A binder for this site on the carboxymuconolactone decarboxylase-like domain-containing protein from Bacteroidota faces a mixed chemical problem. Aromatic and aliphatic side chains lie among charged ones, spread over helices and a C-terminal loop, so it must cover nonpolar surface without stranding polar groups. All structures and binding effects described here are computed, and none is measured.

The target sequence: MELKEVTLFETAAKYGIFSIGRRNPKVFDAFLNLAHEVMHPESAFTPLTRELLGAYVSKQFGCSFCHLGHLETAYAIGGEEVKSLVDYPSEELKPLFALADKVVANSVTEEDILSFLSLGYTEKHYEDVVFVCALFGFANRMVTGFGIEYDAKRDEASSRFLAKGYRMKN

The starting design, a 67-residue helical minibinder: MSVKEQAKIIIEYLEEKEKNGTISAGLSFLYYFMQYELEDLDDEDDEETEEMLEFLIEFFERYILNR

Predicted starting complex, target first:
Amino acid sequence: MELKEVTLFETAAKYGIFSIGRRNPKVFDAFLNLAHEVMHPESAFTPLTRELLGAYVSKQFGCSFCHLGHLETAYAIGGEEVKSLVDYPSEELKPLFALADKVVANSVTEEDILSFLSLGYTEKHYEDVVFVCALFGFANRMVTGFGIEYDAKRDEASSRFLAKGYRMKN
Amino acid sequence: MSVKEQAKIIIEYLEEKEKNGTISAGLSFLYYFMQYELEDLDDEDDEETEEMLEFLIEFFERYILNR
């Protein structure tokens, strides 16, 4: 039996992230609510910066679906110019990406934290980095574990939704 | 009832819930994506788009049953 003959993976290949939601609607709903609270409300970093951080983390740790999807979400928020910032980060983004590497690896030290704060960032800035890294840790493992790959036709529409928040508010 | 007609009924239901702020995060995502797929189907007849809409209709039904 080949993996593509397994219904779970055949469905994931065809319908992407919606395959998870159909089989596990409560998990999907809880995930999107958490993702909204981490990525969209006013915080120390803007939604654009948090999306760029998520796209960066996803690239560094091998989730092409999350990398490409959140680059497109960042584009929907901030325009064409922002997509290069993951590969060519501004001076402002460099310490965020460096800290994120440590958070994802579970290797943050007291020195790393104090060094980050010494650059003028607040405790809330640090919390934002930790929450974004944790959220994308869950998302990267979920989509990679189900074999979900990026499909521009299907998934660019999703990015336009996510740019408005991970749930709609009335 | 056709896929197109079923999708329209679901979209109208979700629009009312969205206006009242009672729609869940998963259903919000479904609503937006169903609108996108339905608009694509209206522009051209596409078997892939119809299959996606059928899948999304089933997603909605399972979601309602799990409430």

Mutations always refer to the binder, and each variant is made from the running best, initially the starting design.

## Variant 1: two tyrosines of helix 2

Owing to Y32F+Y36V, the complex is predicted neither to strengthen nor to weaken. Binder F32 keeps the tyrosine's contacts with target R160 and F161 and adds A157 and M168, while binder V36 still reaches target A157. Neither hydroxyl seems essential here. The starting design is retained.

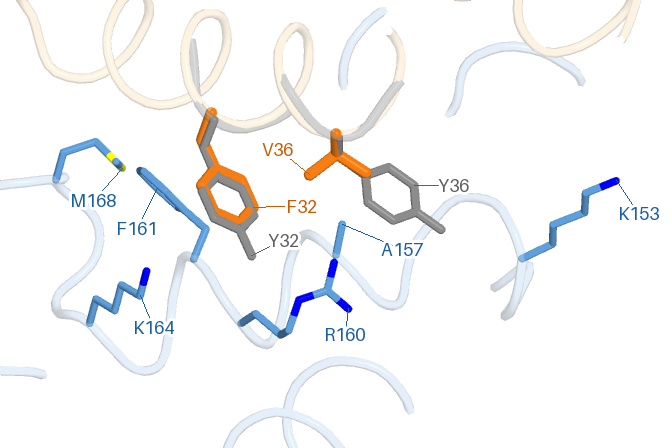
Y32F+Y36V beside target A157, R160, F161 and M168, with old side chains gray, new ones orange and target residues blue. Only one of the repeated predictions is pictured each time, with dashes for its possible hydrogen bonds; the discussion ignores those that don't recur across predictions.

## Variant 2: the rings at 29 and 32

The binder bearing F29Y+Y32W outperforms the running best in the prediction. Binder F29 lies among target F18, F28, L32, S158 and F161; tyrosine keeps these neighbours, adds I17 and hydrogen-bonds to S158. Binder W32 rests on target F161 but leaves R160. A ring that fills a hydrophobic pocket and also satisfies its serine is a plausible source of the gain, though neither mutation is tested alone. Both are carried forward.

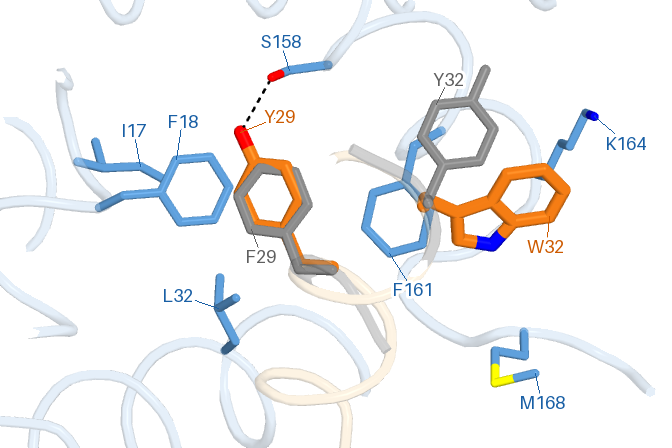
F29Y+Y32W with target I17, F18, L32, S158 and F161.

## Variant 3: helix 1 and the start of helix 2

It would seem that E18L+K19E+A25P leaves predicted affinity for the target higher. Binder L18 extends the glutamate's contact with target M168 to K169 and N170, and binder E19 gains a backbone hydrogen bond to N170. Binder P25 gives up the alanine's backbone bond to target N33 but packs against D29, L32, N33 and R167. Leucine suits a methionine neighbour, and proline often fits a helix's first turn, so either may contribute. All three enter the running best.

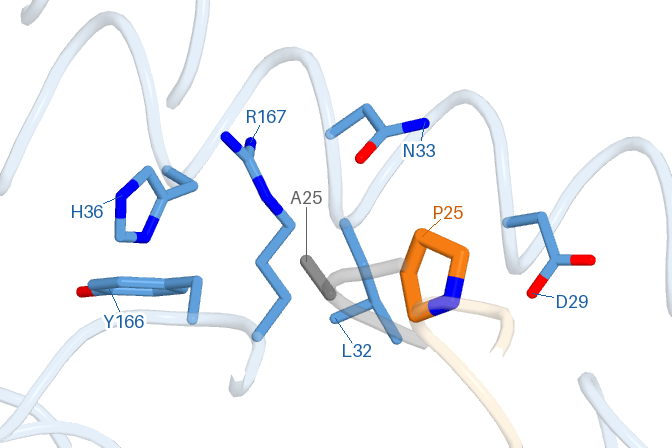
A25P with target D29, L32, N33 and R167.

## Variant 4: positions 28, 55 and 58

Of the two, the running best and the S28P+F55Y+E58D variant, the better predicted binder is by far the running best. The variant finds no reliable binding mode. Proline cannot reproduce binder S28's hydrogen bond to the backbone of target M168, and it may distort helix 2. F55Y adds a hydroxyl to a ring lying against target T11, Y15, F18 and R22, while E58D shortens a salt-bridge partner of R22. Their shares of the loss cannot be separated.

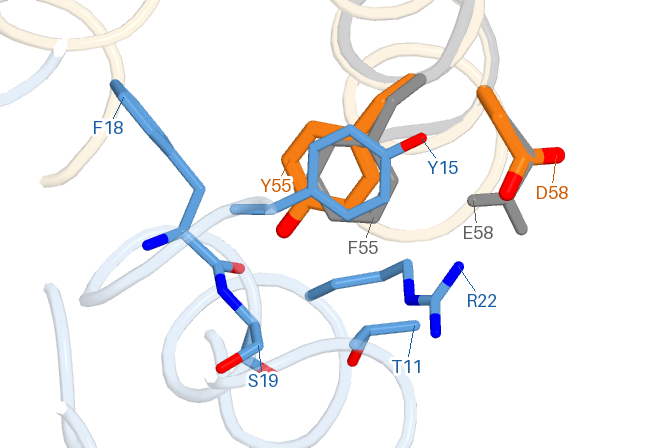
F55Y+E58D, laid onto the running best's pose, with target T11, Y15, F18 and R22.

## Variant 5: positions 26, 29 and 36

With G26S+Y29W+Y36V in place, predicted binding falls sharply. Yet binder S26 adds a hydrogen bond to target D29, W29 keeps the tyrosine's partners and reaches target L162, and V36 still touches target A157. The local contacts do not explain the decline. Binder Y63 and N66 lose interactions around target G21 and P25, so the extra bulk may shift the binder. The mutations are dropped.

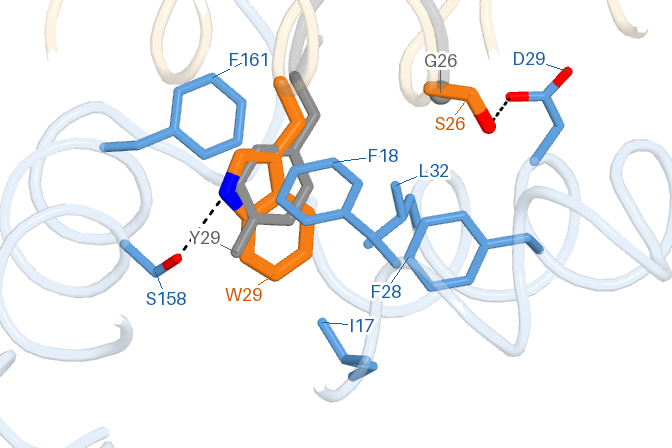
Y29W+G26S with target F18, F28, D29, L32, S158 and F161.

## Variant 6: positions 18, 29 and 30

Against the target, L18F+Y29R+L30F makes for a much worse predicted binder, with no dependable placement, and is set aside. Arginine would bring a charge into binder Y29's largely hydrophobic pocket, probably at a high cost in desolvation. The new phenylalanines could also cause crowding, since they replace binder L18, against the target's loop, and L30, which only grazes target F18.

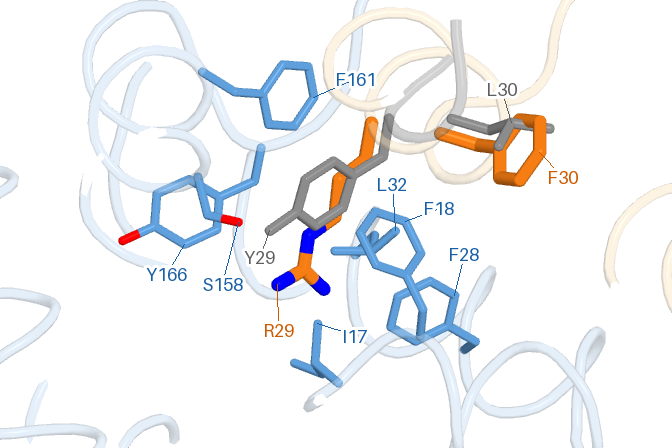
Y29R+L30F, laid onto the running best's pose, with target I17, F18, F28, L32 and F161.

## Variant 7: positions 25, 28 and 52

Owing to P25T+S28W+M52Y, the modelled complex weakens greatly and has no well-defined arrangement. Tryptophan may not fit where the small binder S28 meets the backbone of target M168. The variant also replaces binder P25, which fits against target L32 and R167, and puts a rigid ring where flexible M52 touches target Y15 and R154. None of the three is kept.

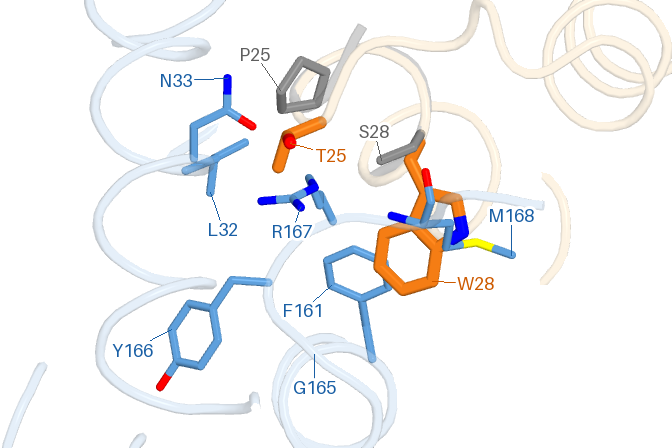
P25T+S28W, laid onto the running best's pose, with target L32, N33, R167 and M168.

## Variant 8: positions 33 and 58

The binder bearing F33M+E58D is predicted to perform much like the running best, which stays. Binder M33 preserves the phenylalanine's packing on target F18 and A157, though not R154, and binder D58 still pairs with target R22. A flexible hydrophobe and a shorter acid both appear adequate, which points to S28P or F55Y as the trouble in variant 4.

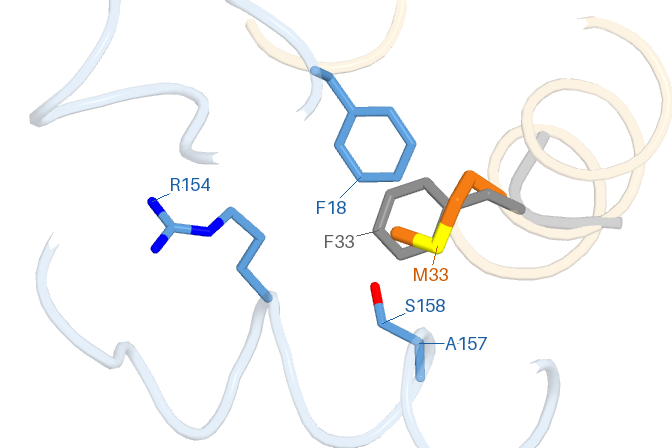
F33M with target F18, R154 and A157.

## Variant 9: positions 19, 31 and 58

It would seem that E19S+Y31F+E58D leaves computed affinity lower. Binder F31 still packs on target M168 and D58 retains the salt bridge to target R22, but binder S19 loses the backbone bond to target N170. Because E58D is tolerated in variant 8, suspicion falls on that lost bond or on the missing hydroxyl at binder position 31. The running best is unchanged.

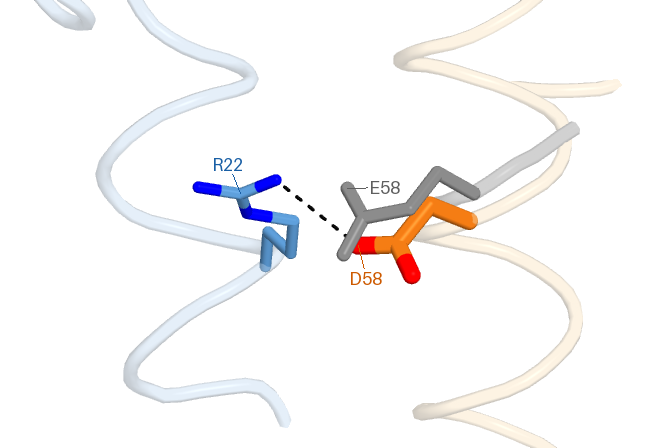
E58D with target R22.

## Variant 10: the face of helix 3

Between the running best and the F55D+R62W variant, the prediction prefers the running best. Binder D55 forms a salt bridge with target K14 and still touches Y15, but abandons the ring's contacts with T11, F18 and R22. Binder W62 keeps the arginine's contact with target R22 and adds R23. Meanwhile binder E51 and E58 lose their salt bridges, so the new ion pair probably repays little of the lost packing.

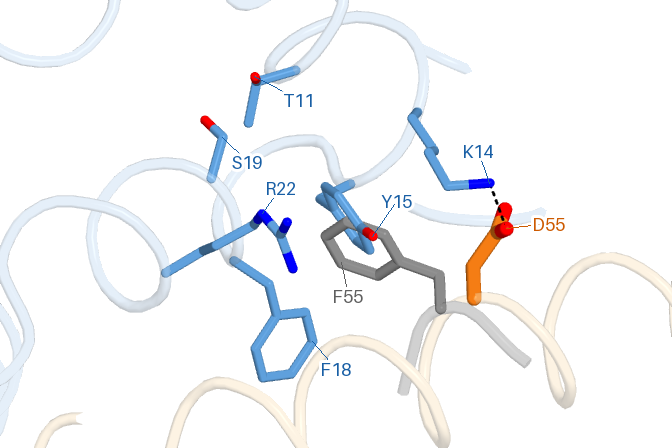
F55D with target T11, K14, Y15, F18 and R22.

## Variant 11: positions 18, 56 and 63

With L18I+L56H+Y63K in place, expected binding falls steeply. Binder I18 touches only M168 of the target's loop, and binder E19 loses its bond to N170. Binder H56 sets a polar ring against target F18, where leucine was. Binder K63 forms a salt bridge with target D29 but surrenders the tyrosine's hydrogen bonds and its packing on G21 and P25. Each change could be costly, and none is adopted.

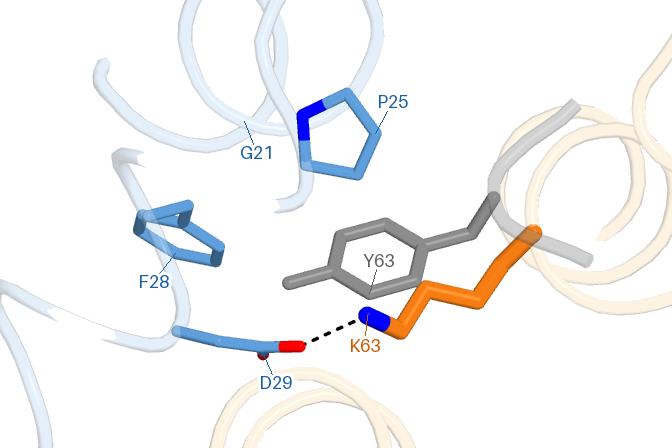
Y63K with target G21, P25, F28 and D29.

## Variant 12: positions 29 and 32

Against the target, Y29Q+W32F makes for a far poorer predicted binder, which cannot be placed reliably and is discarded. Glutamine can hydrogen-bond, but lacks binder Y29's broad ring for packing among target F18, F28 and F161. W32F shrinks a ring that now spans target A157, R160, F161 and M168. Since variant 1 tolerates phenylalanine there, Y29Q is the likelier cause.

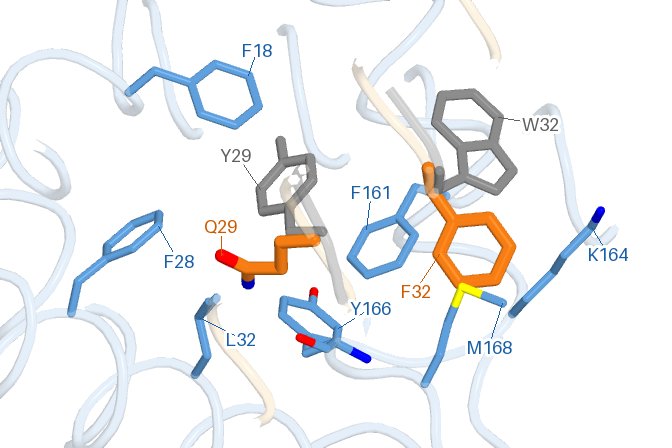
Y29Q+W32F, laid onto the running best's pose, with target F18, F28, L32, F161 and M168.

## Variant 13: along helix 3

Owing to T49I+F59Y+R62E, the predicted complex strengthens. Binder R62 places a positive charge beside target R22, whereas E62 forms a salt bridge with it, joining binder E58. Binder Y59 keeps the phenylalanine's contacts with target F18, G21 and R22 but loses F28. Binder T49 only brushes target K153, and I49 has no stable partner. The charge reversal is the most natural explanation, although it is not isolated. This variant becomes the running best.

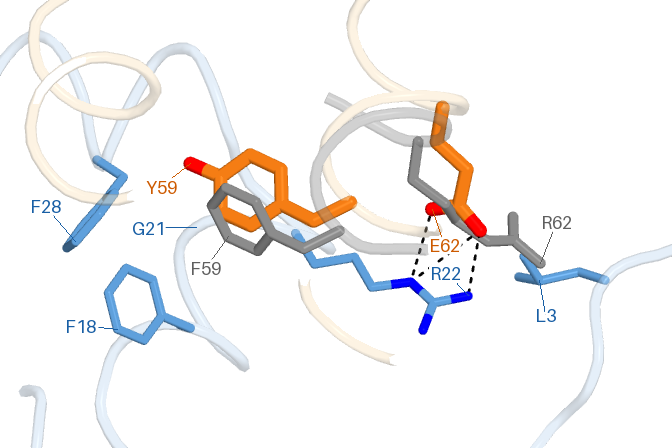
F59Y+R62E with target F18, G21, R22 and F28.

## Variant 14: positions 36, 48 and 58

The binder bearing Y36V+E48D+E58N roughly matches the running best in the prediction and does not replace it. Binder V36 loses the tyrosine's hydrogen bond to target R160 and most contact with A157, while position 48 is peripheral with either acid. Binder N58 touches target R22 without a salt bridge. Binder E62 may suffice there, or a new bridge from binder D46 to target K153 may compensate.

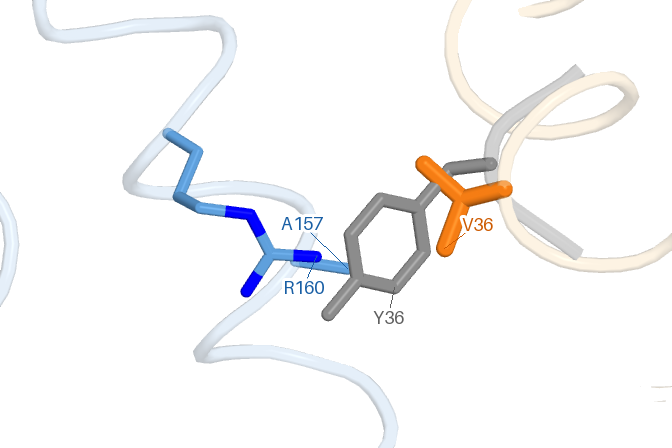
Y36V with target A157 and R160.

## Variant 15: positions 32, 36 and 64

It would seem that W32F+Y36V+I64V leaves predicted affinity about where it was, so the running best stands. Binder F32 retains target R160 and F161 while releasing A157 and M168. Binder V36 packs on target A157 and R160 without the hydrogen bond, and neither residue at position 64 engages the target. Tolerance of W32F further implicates Y29Q in variant 12.

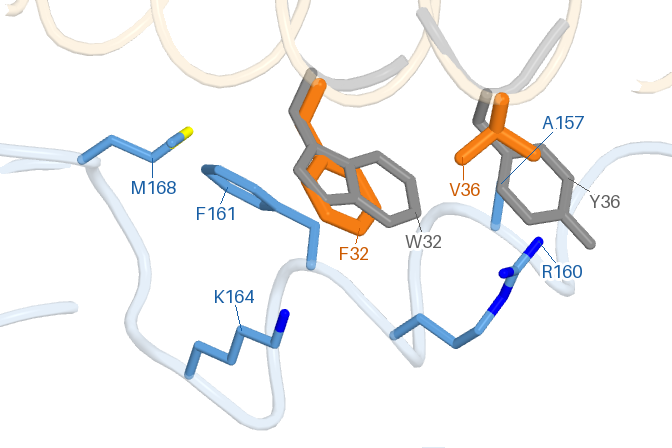
W32F+Y36V with target A157, R160, F161 and M168.

## Variant 16: positions 19, 25 and 58

Of the running best and the E19D+P25L+E58A variant, the running best is much the stronger predicted binder and is kept. Binder D19 loses the bond to target N170, L25 keeps target L32 and N33 but loses D29 and R167, and A58 cannot pair with target R22. Binder L18 also leaves target M168 and K169, and S28 loses its bond to M168. Since variant 14 tolerates losing the acid at 58, release of the target's loop is the likelier cause.

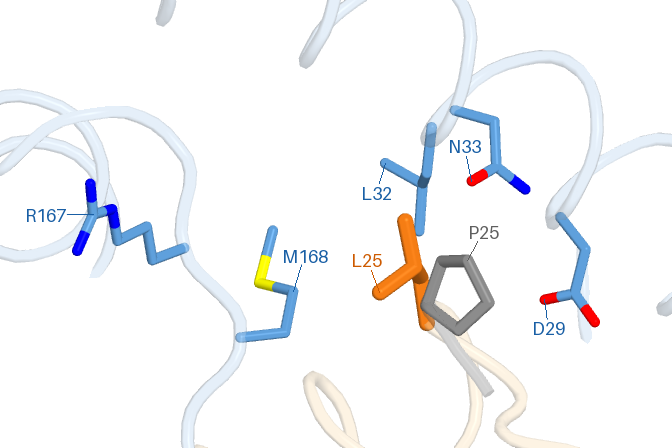
P25L with target D29, L32, N33 and R167.

## What the target asks of a binder

The best design overall is variant 13, which combines E18L+K19E+A25P+F29Y+Y32W+T49I+F59Y+R62E. It has a confidently modelled interface and is predicted to bind far better than the starting design.

Its sequence: MSVKEQAKIIIEYLEEKLENGTISPGLSYLYWFMQYELEDLDDEDDEEIEEMLEFLIEYFEEYILNR

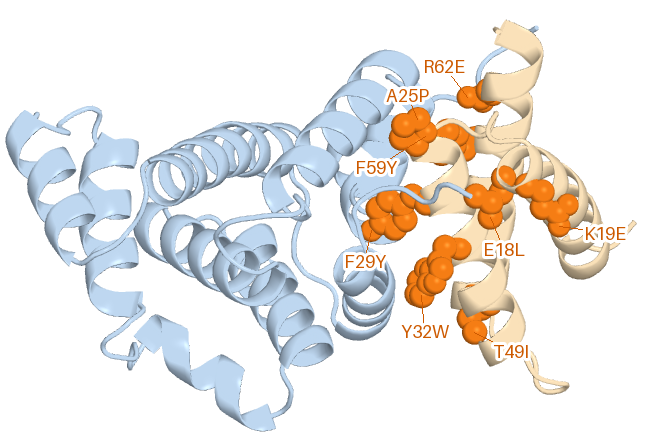
The whole final complex, with the target pale blue, the binder pale orange and the side chains that differ from the start as orange spheres.

With the caution that every mutation is tested in combination, the predictions favor a hydrophobic centre bordered by matched polar groups. Binder position 29 takes an aromatic ring, preferably tyrosine, among target F18, F28, L32 and F161 and within reach of S158. Binder F33, F55, L56 and Y59 complete the cover of target F18. At the edges, the predictions favor an acid at binder 62 facing target R22, and tyrosine at 63 against target P25 and D29. Binder L18, E19, P25 and a small S28 hold the target's loop from R167 to N170.

There is latitude at binder 32 among aromatics, at 33 for methionine, and at 36 and 58. The predictions disfavor combinations that put arginine, glutamine or tryptophan at binder 29, put proline or bulk at 28, loosen the hold on the target's loop, or trade the ring at 55 or 63 for a salt bridge.